Interviewer: An exposed beta strand offers backbone groups that need precisely placed hydrogen-bond partners, amid a mix of greasy and polar side chains. How does a nanobody satisfy both? Our site is mostly strands, on a dextranase from Bacillales, possibly a single domain of it.

The target is MFSKQISVKFEAWVRMKNTTPTTARAEIQNYGGSAIYANISNNGVWKYISVSDIMVTNGQIDVGFYVDSPGGTTLHIDDARVTKQ

The starting nanobody is QVQLAETGGGLVQPGGARTLSCAASESIFSFNEMGWYRQAPGKPRELVAEIQSGNVIIYGDSLKGRFTISRDNAANTVNLQMNNLAPEDTALYYCNAVRYTERGDYNYWGQGTQVTVSS

Designer: Every structure and binding effect here is a prediction from evaluating modelled interfaces, not a measurement. Numbering runs sequentially along each chain, not by an antibody scheme. The binder's CDR2 pairs backbone to backbone with a target strand, and framework residues L47 and K64 rest on target K47 and W13, respectively. Each step edits the template, our best binder so far.

Interviewer: Start with E50D, N55F and I57Q in CDR2. E50 grazes target N39, N55 brushes target S50 through D53, and I57 pairs with the backbone of target S50. Do these edits loosen the hold?

Designer: Yes, the predicted hold is reduced, and no reliable pose emerges. Putting a bulky ring in place of a small polar group may be costly, but the three edits cannot be separated.

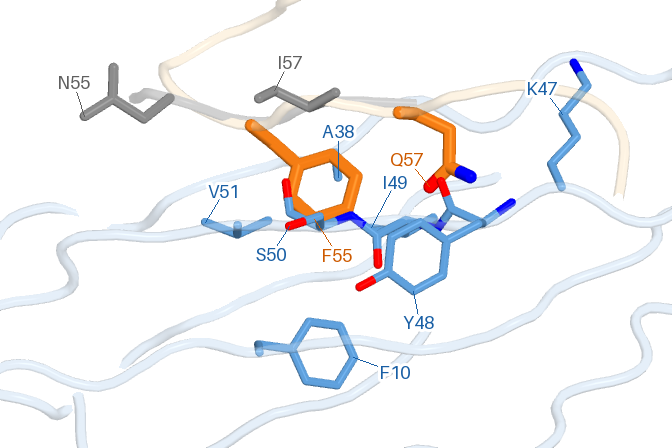
N55F and I57Q, overlaid on the template's pose near target A38 and K47 through V51, with old side chains gray, new ones orange and target residues blue. Throughout, dashed lines are the polar contacts of just the one model drawn; only those that persist from model to model count as bonds in the text.

Interviewer: S53, also in CDR2, has no lasting target contact. Does S53R weaken the interaction?

Designer: Yes, it is predicted to weaken this template, and the binder's placement becomes uncertain. The contacts don't explain why.

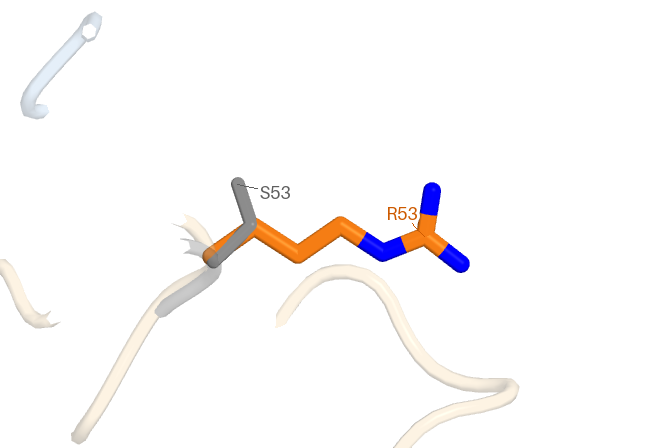
S53R, overlaid on the template's pose, with no target residue close enough to draw.

Interviewer: V56 in CDR2 nestles against target A38 and V51. Weaker or stronger with V56P?

Designer: Weaker, by prediction, with no dependable pose. Valine suits both a strand and those small nonpolar partners. Proline restricts the backbone, probably distorting it just where the pairing begins.

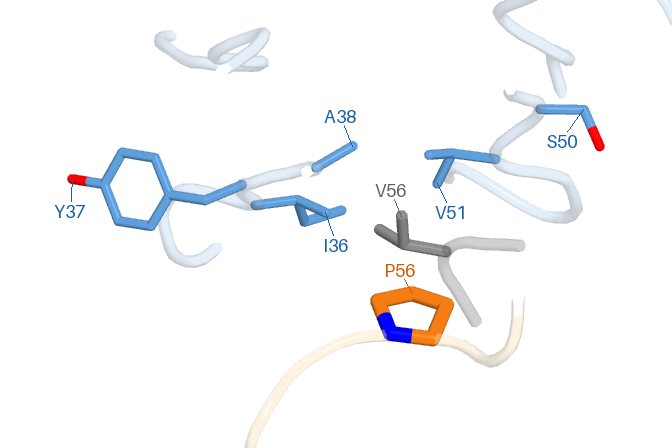
V56P beside target I36, Y37, A38, S50 and V51.

Interviewer: Q52 in CDR2 lies against target N39 and hydrogen-bonds to its backbone. Assume Q52L is introduced. Is binding predicted to drop?

Designer: Yes, predicted to drop, and the pose is unresolved. Leucine is similar in size but lacks the amide, so it likely leaves a target backbone group without a partner.

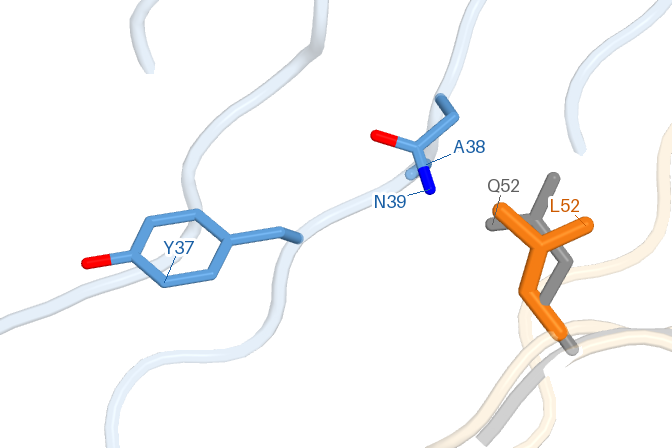
Q52L, overlaid on the template's pose near target Y37, A38 and N39.

Interviewer: In CDR2, G54 makes no regular contact, while I58 leans on target K47. Do G54D and I58Y make a weaker binder?

Designer: Yes, a weaker one in the model, without a trustworthy pose. Tyrosine may fit poorly where isoleucine meets the lysine, though the new aspartate could equally be responsible.

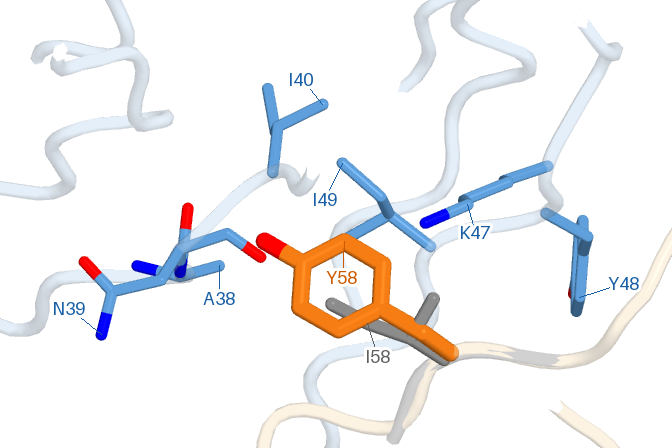
I58Y, overlaid on the template's pose near target A38 through I40 and K47 through I49.

Interviewer: E33 in CDR1 only grazes target N39. Is E33A likely to harm binding?

Designer: No, it is predicted to help greatly, and it enters the template. A33 has no persistent contact, but binder D61 gains a backbone hydrogen bond with target W46. Removing a charge that lacks a good partner may let the binder settle closer.

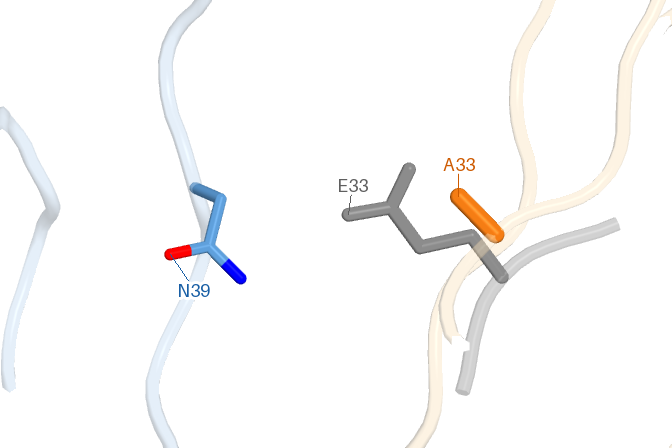
E33A beside target N39.

Interviewer: Next come N55G and Y59T. N55 still skims target S50 through D53. Y59, in CDR2, pairs with the backbone of target Y48 and rests against that residue. Is the hold reduced?

Designer: Yes, the modelled hold is far weaker, with no clear pose. Threonine could keep the backbone bond but offers much less packing surface, and glycine may slacken the loop. Either might matter.

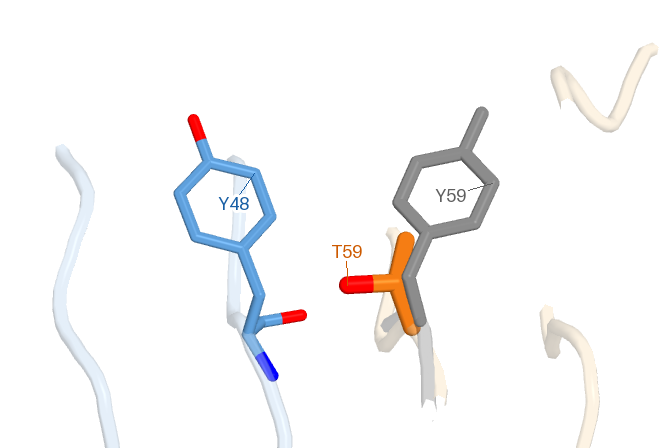
Y59T, overlaid on the template's pose near target Y48.

Interviewer: Now G54V, N55S and V56W. G54 lightly touches target I36 and V51 in this template, N55 keeps its glancing contacts, and V56 sits on target A38 and V51. Does the interaction weaken?

Designer: Yes, the predicted interaction weakens sharply, and the placement is doubtful. Tryptophan may overfill valine's space, but its two neighbors change too.

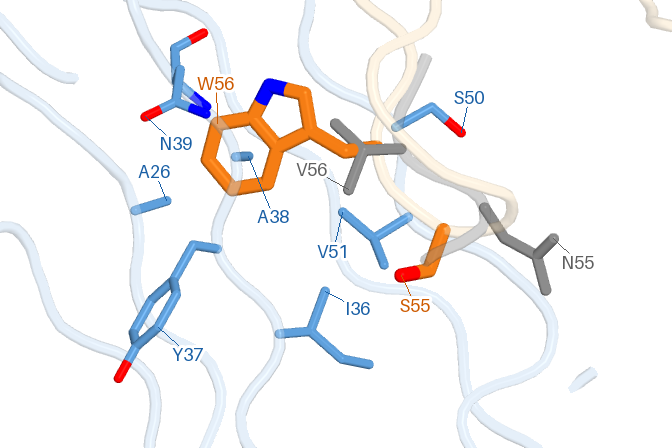
V56W and N55S, overlaid on the template's pose near target A26, I36 through N39, S50 and V51.

Interviewer: I58V trims one carbon from the side chain against target K47. Weaker or stronger?

Designer: Much weaker in the prediction, with no convincing pose. Valine is just as comfortable in a strand, so I infer that isoleucine's exact reach matters, perhaps against the lysine's hydrocarbon stem.

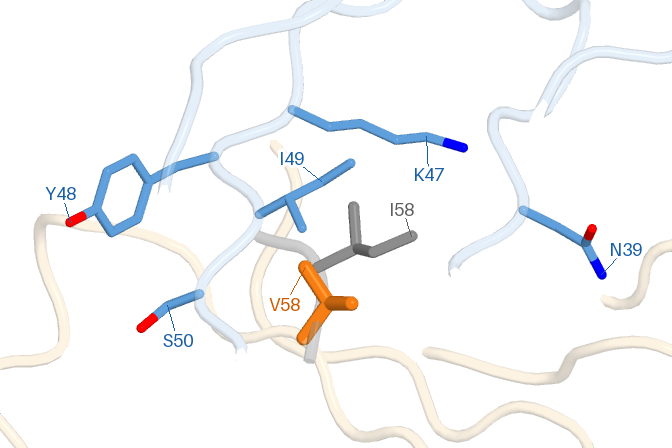
I58V beside target N39 and K47 through S50.

Interviewer: Take I28V in CDR1 with S53R and I57R. Neither I28 nor S53 has a steady contact, and I57 pairs with target S50. Is binding predicted to drop?

Designer: No, it's predicted to rise, and all three join the template. R57 keeps the backbone pairing and adds a hydrogen bond to target S52. R53 brushes target Y37, V28 makes no stable contact, and binder D61 loses its bond to target W46. Reaching the serine plausibly helps, but no edit is isolated. S53R ranked lower alone, so its effect may depend on context, or its companions may outweigh it.

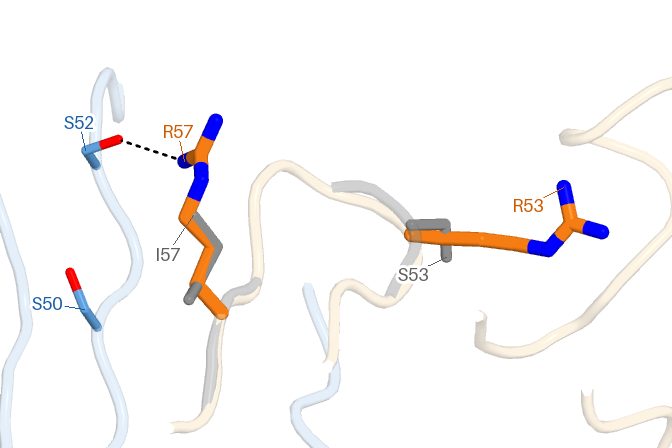
I57R and S53R, with target S50 and S52.

Interviewer: Consider Q52F, N55T and V56L. Q52 bonds to the backbone of target N39, N55 skirts target S50 through D53, and V56 meets target A38 and V51. Is this a weaker binder?

Designer: Yes, far weaker as computed, and it finds no secure pose. Phenylalanine, like leucine earlier, cannot supply the hydrogen bond from position 52. That is a reasonable suspect, though the other edits may contribute.

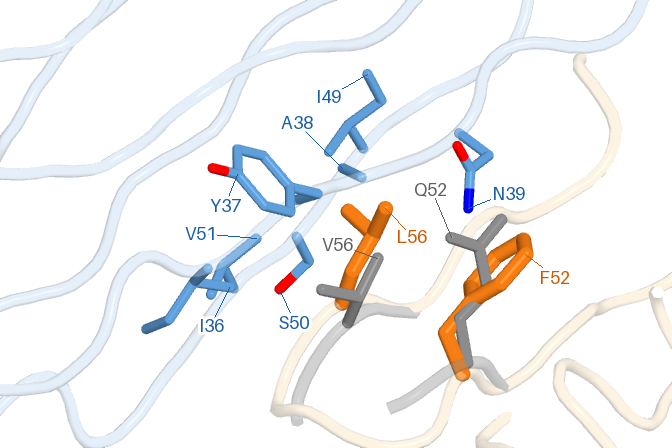
V56L and Q52F, overlaid on the template's pose near target I36 through N39 and I49 through V51.

Interviewer: What about N55Y, R57G and Y100V? N55 has its light contacts, R57 bonds to target S50 and S52, and Y100 in CDR3 just reaches target N39. Are they likely to be harmful?

Designer: Yes, likely very harmful, with the modelled pose left uncertain. Glycine removes the arginine side chain and favors strands poorly, so it might loosen the pairing. I can't separate that from the other two edits.

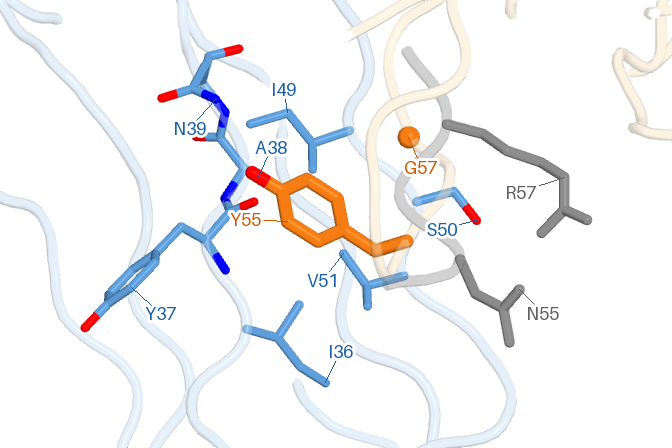
N55Y and R57G, overlaid on the template's pose near target I36 through N39 and I49 through V51.

Interviewer: N55D alone keeps the shape of the side chain that brushes target S50 through D53. Does it reduce the hold?

Designer: Yes, the predicted hold falls steeply, and no reliable pose remains. Aspartate loses the amide's hydrogen-bond donor and brings negative charge near target D53. Every variant replacing N55 has ranked lower, suggesting the amide matters despite its light contacts, though only this step tests the position alone.

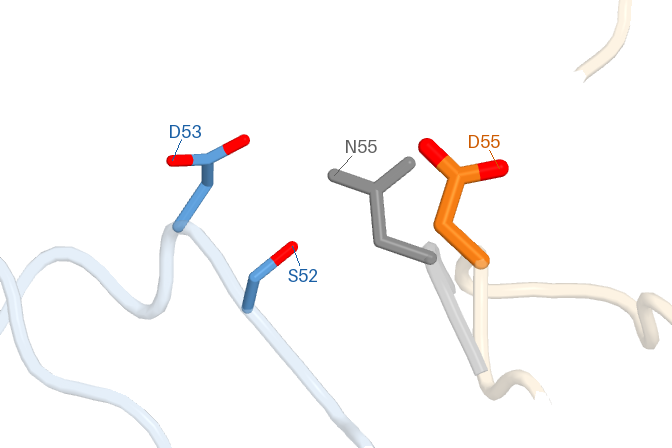
N55D, overlaid on the template's pose near target S52 and D53.

Interviewer: D105 in CDR3 has no sustained target contact. Does D105N weaken the interaction?

Designer: No, the predicted interaction tightens, so the template takes N105. It makes no steady contact either. Shedding a negative charge might help indirectly, but the contacts offer no explanation.

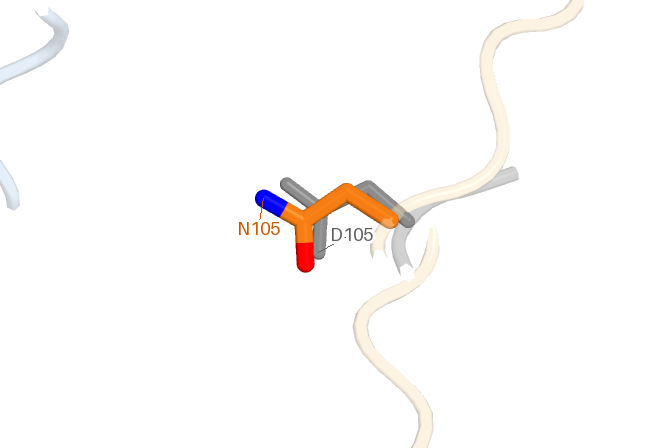
D105N, with no target residue close enough to draw.

Interviewer: Its neighbor Y106 also lacks a regular contact. Weaker or stronger with Y106E?

Designer: Neither. Predicted binding is about the same, and the template keeps tyrosine. E106 likewise stays off the target, which probably explains the tolerance and shows that negative charge isn't penalized everywhere.

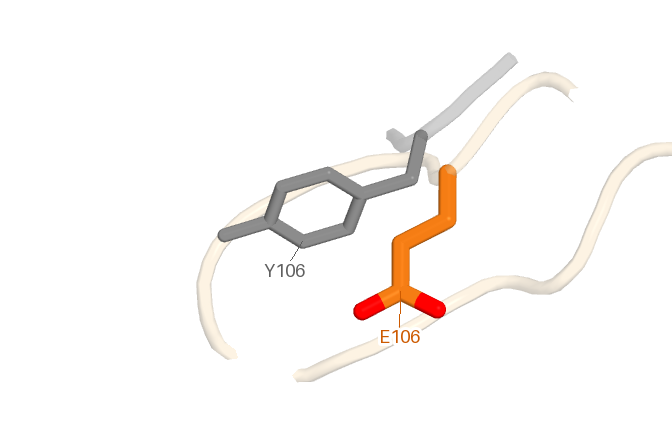
Y106E, with no target residue near enough to show.

Interviewer: Assume I58P replaces the isoleucine resting on target K47. Is binding predicted to drop?

Designer: Yes, predicted to drop heavily, with no credible pose. Proline lacks isoleucine's reach and probably kinks the strand between binder residues 57 and 59, which both pair with the target's backbone.

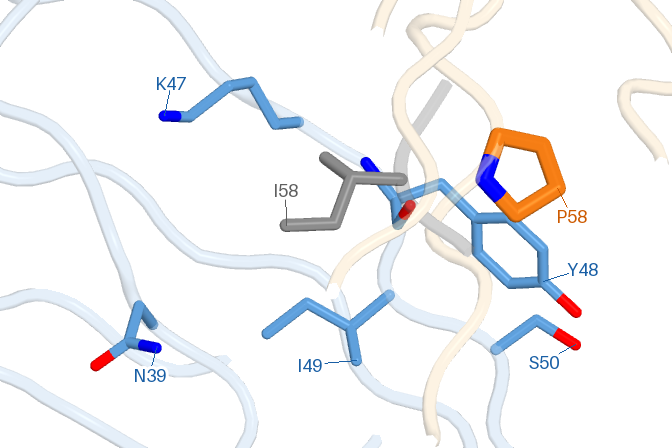
I58P, overlaid on the template's pose near target N39 and K47 through S50.

Interviewer: Take G54Q with R57H. G54 skims target I36 and V51, while R57 bonds to the backbone of target S50 and to S52. Do these make a weaker binder?

Designer: No, a stronger one by prediction, and both are kept. Q54 hydrogen-bonds to the backbone of target A35 and Y37 and lies against target I36. H57 keeps the S50 pairing but loses the S52 bond, while binder N55 gains one to the backbone of target S52. Glutamine may have a reach and donor group that aspartate and valine lacked, though none of the three was tested alone.

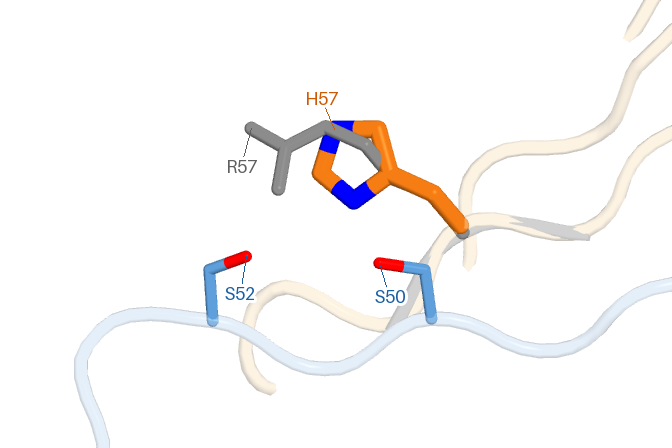
R57H beside target S50 and S52.

Interviewer: Which design is best overall?

Designer: That one, carrying I28V, E33A, S53R, G54Q, I57H and D105N relative to the start. It is predicted to bind far better, with a confidently modelled interface.

Its sequence is QVQLAETGGGLVQPGGARTLSCAASESVFSFNAMGWYRQAPGKPRELVAEIQRQNVHIYGDSLKGRFTISRDNAANTVNLQMNNLAPEDTALYYCNAVRYTERGNYNYWGQGTQVTVSS

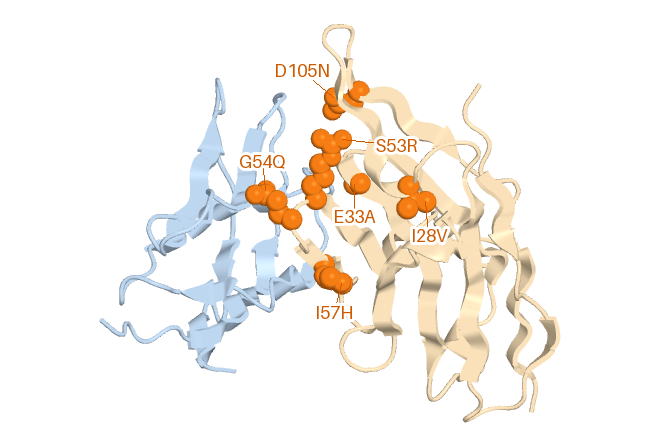
The whole final complex, with the target pale blue, the binder pale orange and side chains that differ from the start as orange spheres.

Interviewer: So what does this target want from a binder?

Designer: The predictions favor a CDR2 strand whose positions 57 and 59 pair with the backbone of target S50 and Y48. Position 57 accommodates isoleucine, arginine or histidine, while tyrosine at 59 adds packing. They favor closely fitted nonpolar side chains, with V56 on target A38 and V51, and I58 joining framework L47 on target K47. Framework K64 rests on target W13 and Y48.

They also favor neutral amides that can bond to the target's backbone: Q52 to N39, Q54 to A35 and Y37, and N55 to S52. Away from the steady contacts, alanine at 33 and asparagine at 105 are preferred to the original acids. The edits to avoid are proline at 56 or 58, a shorter side chain at 58, a greasy one at 52 and an acid at 55. Bulky rings at 55, 56 and 58 also look unfavorable, though they appear only alongside other edits.